The starting design was a 65-residue minibinder that laid two helices against its target, the head completion nuclease.

Target sequence: MGSYKQGTYIPKNPGKYIGKKLPYYRSAWEYKFMQTVDENMAVIEWASEPISIPYFNPVTNKQSLYVPDFLMVYVDSKGNKHTEIVEIKPRKETFLEHAKTKQDKYRLAMNAAKWQAAAKFCSARGIRFRVINEDHIYRNPK

Starting binder: DEDSVTDEDADDTLQALVEAQRRAIGFEDDGSPEGAAAVARVDRLYRRLVRLFGILRRKAEREAQ

Computed backbone of the complex, before any changes:
């Protein structure tokens, strides 16, 4: 984990940004993702915190709302448009082999619940749901 | 039988769910049977986990009385 300041990302290409609020990053990985989609010519639209997806939280035993990190629309090399909803999580928060405490296991269960709801939401709408980690963000040569 | 459910049952289900989600997220959405099956498996494991957490919570509440 790196120590990174929070802040508002100011798009270099504001016409591509379709979120209702200016994008706000809470980690270096979110900042790098924002920079990447902003600067990538294939990405035609993106948003931070784009939608709320209802899910059942098995830790709290209540209905709750999940807000994914990003939405992006990009055009592939064949000219086809793709819409993706993206969640950024460190590897250690996504895999049980790193979960040593009950609180770690509860976090995994809550993430799994959010992602199950997001996968169903996206599948019904022809949207790809992705969870990416630091390897995906920083291993991106052009 | 709810009384036979243990913390290990929930841990095993959580591990299986996390692994199934990793596989499902790795599929591109191309409408393939493999992608659809991966999503369906995630749904089944999630529903089981919710049930197991509910059972364990109720057992803990009974023991605290």

The binder's first helix ran past target Lys105, Leu108, Ala109 and Ala112 toward a strand bearing Val131. Its second helix met the target at Gln116 and Lys120 and along the stretch from Phe56 to Asn61. All structures here, like all gains, losses and neutral results, were computed rather than measured. Each trial mutated the best binder so far, called the reference, and was compared with it.

## Trial 1: Tyr46 and Val50

The first variant had lysine in place of Tyr46 and threonine in place of Val50, both in the second helix. Tyr46 had hydrogen-bonded to the backbone of target Phe56 and rested against Ala113 and Gln116, while Val50 touched that same phenylalanine.

Predicted binding was reduced, and the variant could not be placed reliably on the target. Lost nonpolar contact was a plausible cause, though the mutations' effects could not be separated.

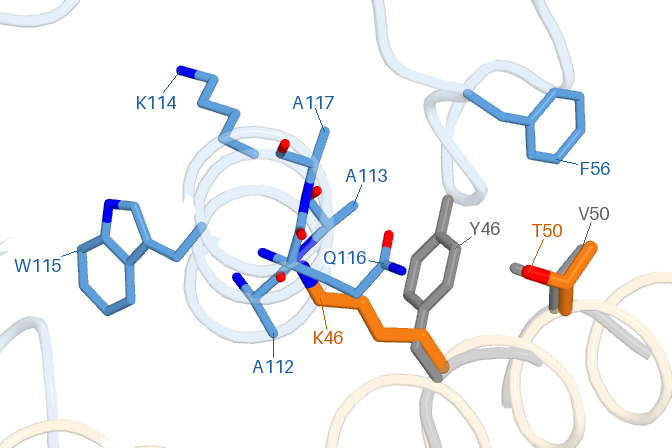
Lysine and threonine in place of Tyr46 and Val50, overlaid on the earlier pose near target Phe56, Ala113 and Gln116, with old side chains gray, new ones orange and target residues blue. Each close-up shows one of several predicted models, with close polar atoms joined by dashes; the text follows the consensus of the predictions, so the two can differ.

## Trial 2: Leu17

Alanine was tried in place of Leu17, which leaned on target Ala112 from the first helix. The variant ranked lower, and its binding geometry was uncertain. Alanine was probably too short to reach so small a partner.

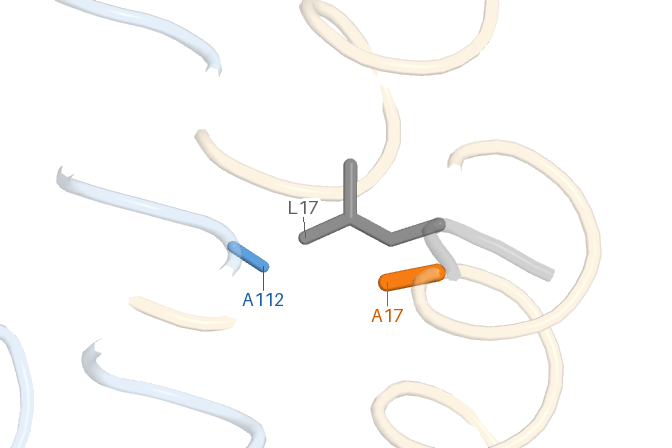
Alanine in place of Leu17, beside target Ala112.

## Trial 3: Arg57

In the second helix, asparagine went in place of Arg57, which had contacted target Asn61. Predicted binding was weaker. No dependable pose emerged, but the position may have needed arginine's reach or charge.

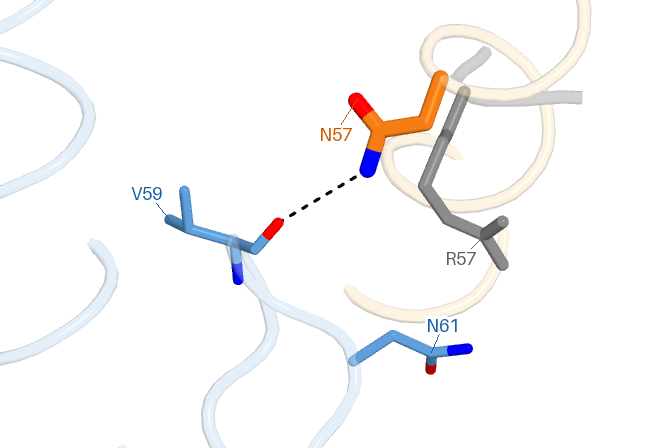
Asparagine in place of Arg57, with target Val59 and Asn61.

## Trial 4: Arg22

This trial put alanine in place of Arg22, a first-helix residue lying against target Phe95. Predicted binding was essentially unchanged, and the mutation was not kept. Ala22 made no lasting contact, while binder Arg57 gained a hydrogen bond to the backbone of target Pro58, possibly offsetting the loss.

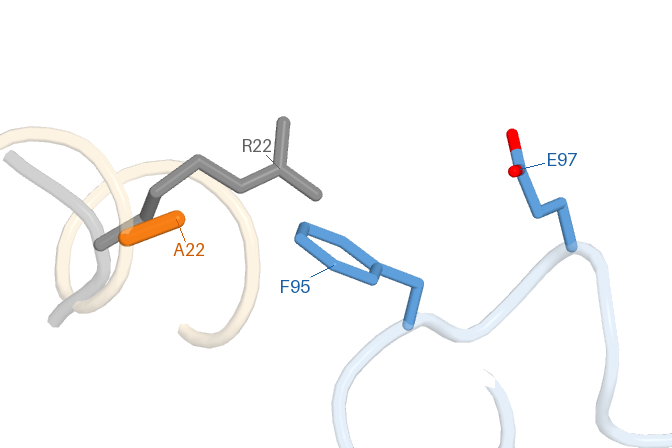
Alanine in place of Arg22, near target Phe95 and Glu97.

## Trial 5: Glu2

Aspartate in place of Glu2 shortened a loop residue that had no regular target partner. The variant ranked about level and was set aside. Asp2 also stayed free, which likely explained the tolerance. Elsewhere, binder Arg57 gained a hydrogen bond to target Pro58's backbone, and binder Glu28 lost contact with target Arg128.

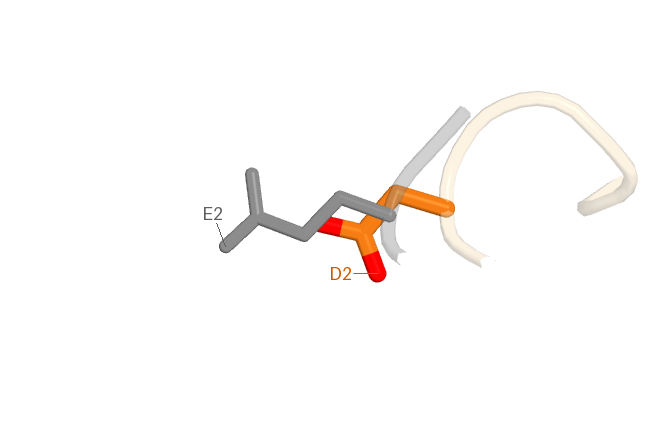
Aspartate in place of Glu2, with no target residue near enough to show.

## Trial 6: Tyr46

Tryptophan was tried in place of Tyr46, the second-helix partner of target Phe56, Ala113 and Gln116. The mutation was predicted to destabilize the complex, and no trustworthy pose was found. Tryptophan's extra bulk and lack of a hydroxyl may have spoiled a fit that needed more than an aromatic ring.

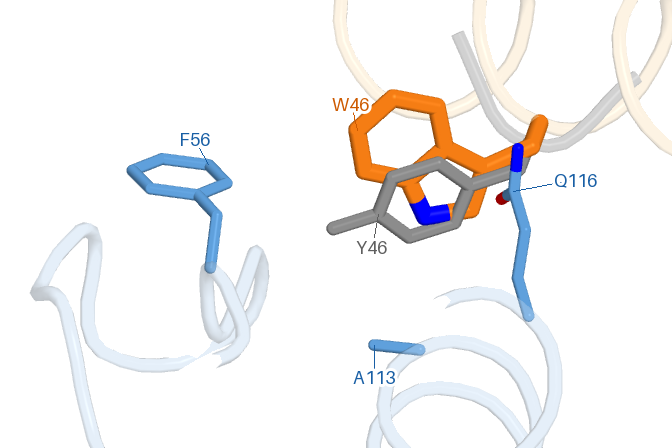
Tryptophan in place of Tyr46, among target Phe56, Ala113 and Gln116.

## Trial 7: Asp43

Next came tryptophan in place of Asp43, which had tied the second helix to target Gln116 by a hydrogen bond and to Lys120 by a salt bridge. This variant was inferior by the score, so the starting design remained the reference. Its placement was uncertain, but a large neutral ring was presumably a poor substitute for an acid facing a lysine.

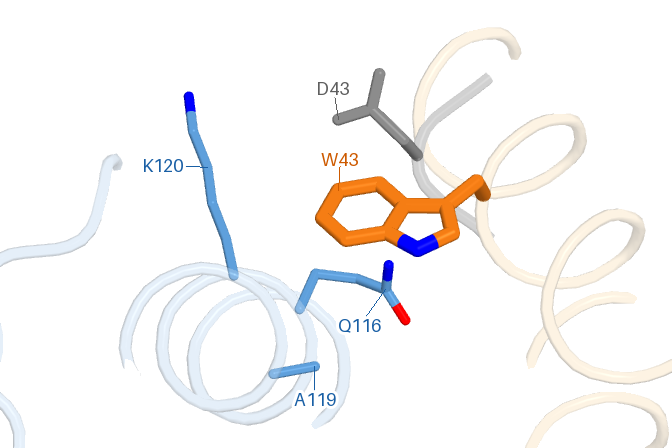
Tryptophan in place of Asp43, by target Gln116, Ala119 and Lys120.

## Trial 8: Phe53

Tyrosine in place of Phe53 added a hydroxyl to a second-helix ring that sat against target Pro58, Val59 and Ala109.

Predicted binding was much stronger, and the variant became the reference. Tyr53 still touched target Pro58 and Ala109 but met Tyr106 instead of Val59. Reaching this aromatic neighbor may have improved the fit, although with no new hydrogen bond seen, the contacts did not fully explain so large a gain.

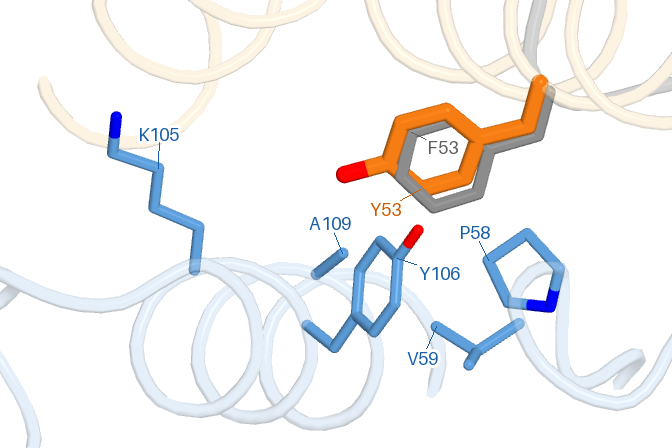
Tyrosine in place of Phe53, with target Pro58, Val59, Tyr106 and Ala109.

## Trial 9: Ile25 and Phe27

Glutamine in place of Ile25 was paired with isoleucine in place of Phe27. From the first helix, Ile25 had only grazed target Phe129, Arg130 and Val131; Phe27, in the following loop, had no persistent contact.

Predicted binding was improved, and both mutations were carried forward. Gln25 lay against target Arg130 and Val131 and hydrogen-bonded to the latter's backbone, while Ile27 stayed unengaged. An amide suits a strand's exposed backbone, making glutamine the likelier contributor, but this trial did not isolate it.

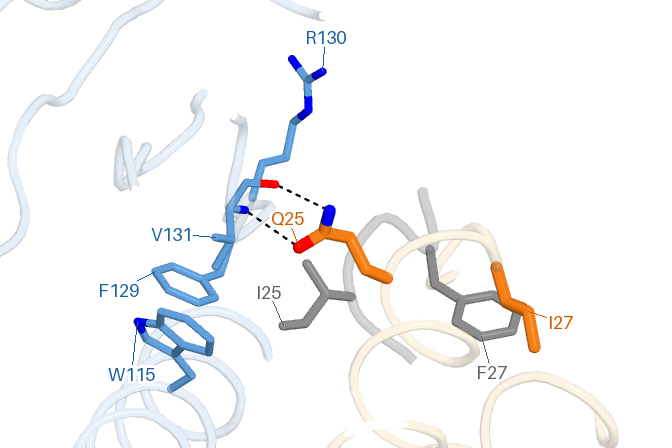
Glutamine and isoleucine in place of Ile25 and Phe27, with target Phe129, Arg130 and Val131.

## Trial 10: Gln15

Arginine went in place of Gln15, which had touched target Leu96 from the first helix. Predicted binding was about the same, and the reference stood. Arg15 found no stable partner, suggesting that the original contact mattered little.

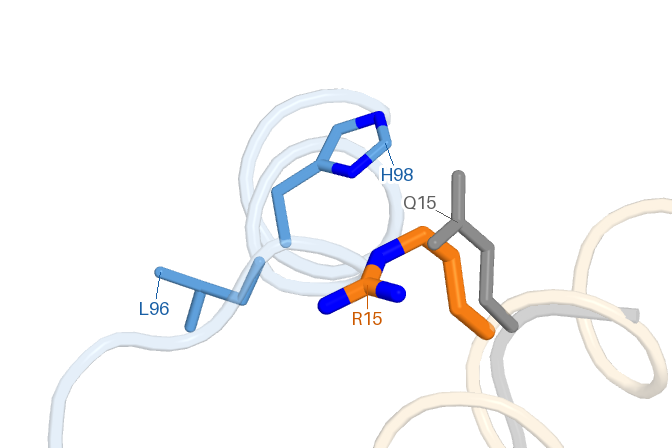
Arginine in place of Gln15, near target Leu96 and His98.

## Trial 11: Gln25 and Arg57

This variant carried phenylalanine in place of Gln25 and tyrosine in place of Arg57. Gln25 had engaged target Arg130 and Val131, while Arg57 hydrogen-bonded to target Asn61 and the Pro58 backbone.

The pair ranked lower and was dropped. Phe25 contacted target Trp115, Ala119, Phe129 and Val131, with a hydrogen bond between its backbone and Val131's. Binder Gln21 also reached target Trp115, and binder Ile27 reached target Arg130 and His136. Tyr57, however, held nothing consistently. Losing arginine's bonds may have outweighed the added packing, in keeping with trial 3, though neither mutation was tested alone.

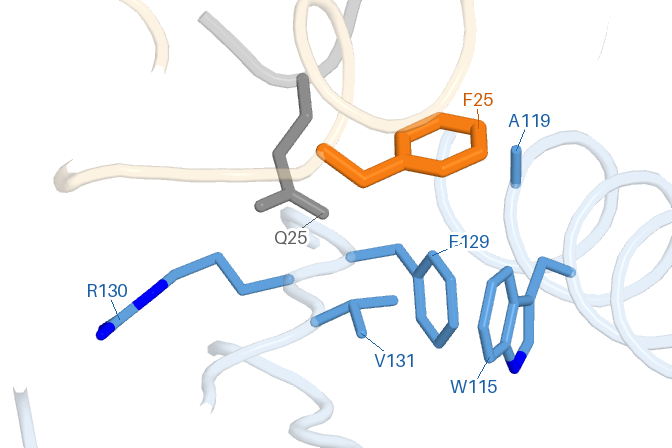
Phenylalanine in place of Gln25, among target Trp115, Ala119, Phe129 and Val131.

## Trial 12: Asp11

Leucine was tried in place of Asp11, a first-helix residue salt-bridged to target Lys105. Predicted binding was far weaker. Leu11 still touched the lysine but could not pair with its charge. The binder also lost Asp7's salt bridge to target Lys102, Leu14's contact with target Lys105 and Arg22's hydrogen bond to the backbone of target Thr94. This positively charged patch apparently needed acidic partners.

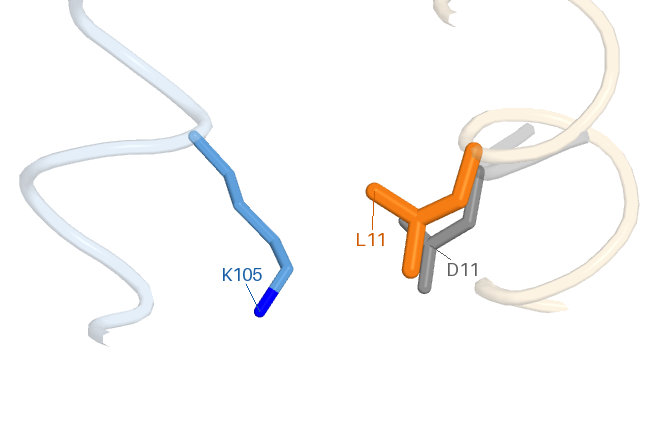
Leucine in place of Asp11, beside target Lys105.

## Trial 13: Gln25

Valine in place of Gln25 changed the residue that lay along target Arg130 and bonded to the Val131 backbone. The variant was inferior by the score. Val25 had no lasting contact, and binder Arg22 lost its hydrogen bond to target Thr94. As with the original isoleucine, a branched nonpolar side chain seemed to lack the reach and polarity for this strand.

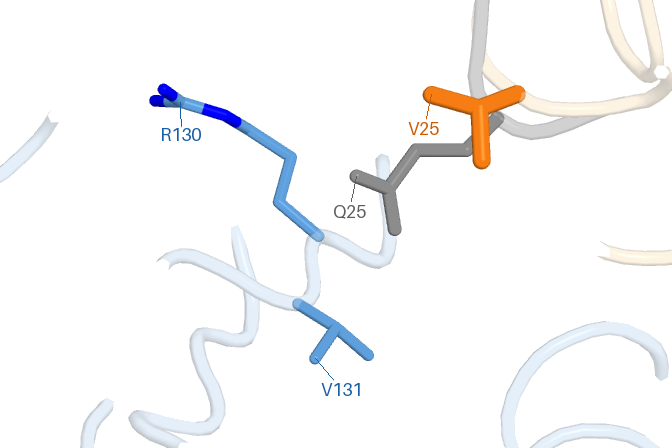
Valine in place of Gln25, with target Arg130 and Val131.

## Trial 14: Val18

In the first helix, leucine went in place of Val18, which had only brushed target Thr94. The mutation was predicted to stabilize the complex and joined the reference. Leu18 settled against target Leu108. This longer hydrophobic reach apparently outweighed the loss of binder Leu14's contacts with target Leu96 and Lys105, and of binder Arg57's hydrogen bond to target Asn61.

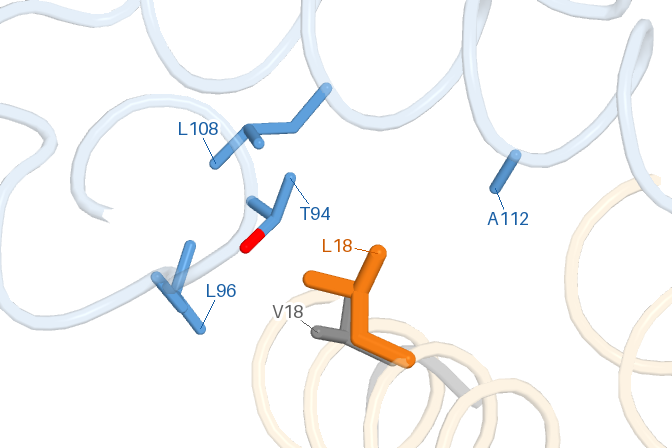
Leucine in place of Val18, near target Thr94, Leu96 and Leu108.

## Trial 15: Val50

Arginine was tried in place of Val50, the second-helix neighbor of target Phe56. With predicted binding effectively unchanged, valine stayed. Arg50 touched the same ring, perhaps using its hydrocarbon stem much as valine had used its branches.

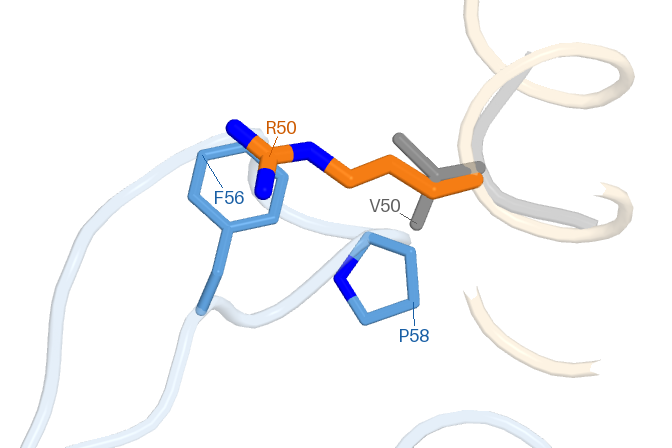
Arginine in place of Val50, by target Phe56 and Pro58.

## Trial 16: Asp30

Proline in place of Asp30 altered the loop between the helices, where aspartate had made no sustained target contact. The variant ranked higher and became the reference. Pro30 nestled against target Gly126, Ile127 and Arg128. Binder Gln25 gained contact with target Phe129, as did binder Val39 with target Ala119 and Ser123. Proline may have both stiffened the loop and supplied a nonpolar surface.

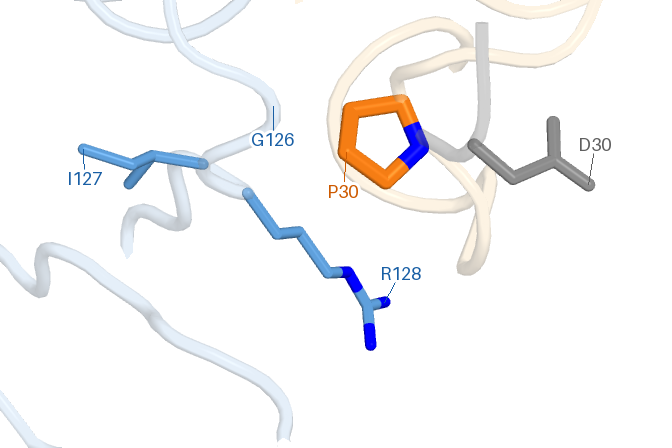
Proline in place of Asp30, with the old binder overlaid on the new pose beside target Gly126, Ile127 and Arg128.

## The resulting design

The best design overall came from trial 16: DEDSVTDEDADDTLQALLEAQRRAQGIEDPGSPEGAAAVARVDRLYRRLVRLYGILRRKAEREAQ

It carried Leu18, Gln25, Ile27, Pro30 and Tyr53, ranked far higher than the start, and had a confidently predicted interface.

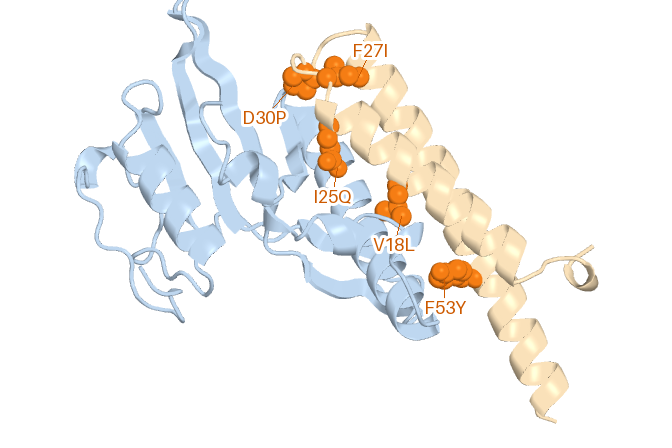
The whole final complex, with the target pale blue, the binder pale orange and side chains that differ from the start as orange spheres.

On the binder's first helix, the predictions favored an acid at position 11 facing target Lys105, and leucines at 17 and 18 to reach target Ala112 and Leu108. Toward the target's strand, they favored a hydrogen-bonding glutamine at 25 and a proline in the loop at 30.

On the second helix, they favored aspartate at 43 for target Gln116 and Lys120, tyrosine at 46 for the backbone of target Phe56, tyrosine at 53 against target Pro58 and Tyr106, and arginine at 57 near target Asn61.

Binder positions 2, 15, 22 and 50 tolerated the single mutations tried. The changes to avoid, by these predictions, were hydrophobic replacements for the salt-bridging acids, shorter side chains at 17, 25 or 57, and tryptophan at 46. Added packing was no assurance of stronger predicted binding when polar contacts were given up along the way.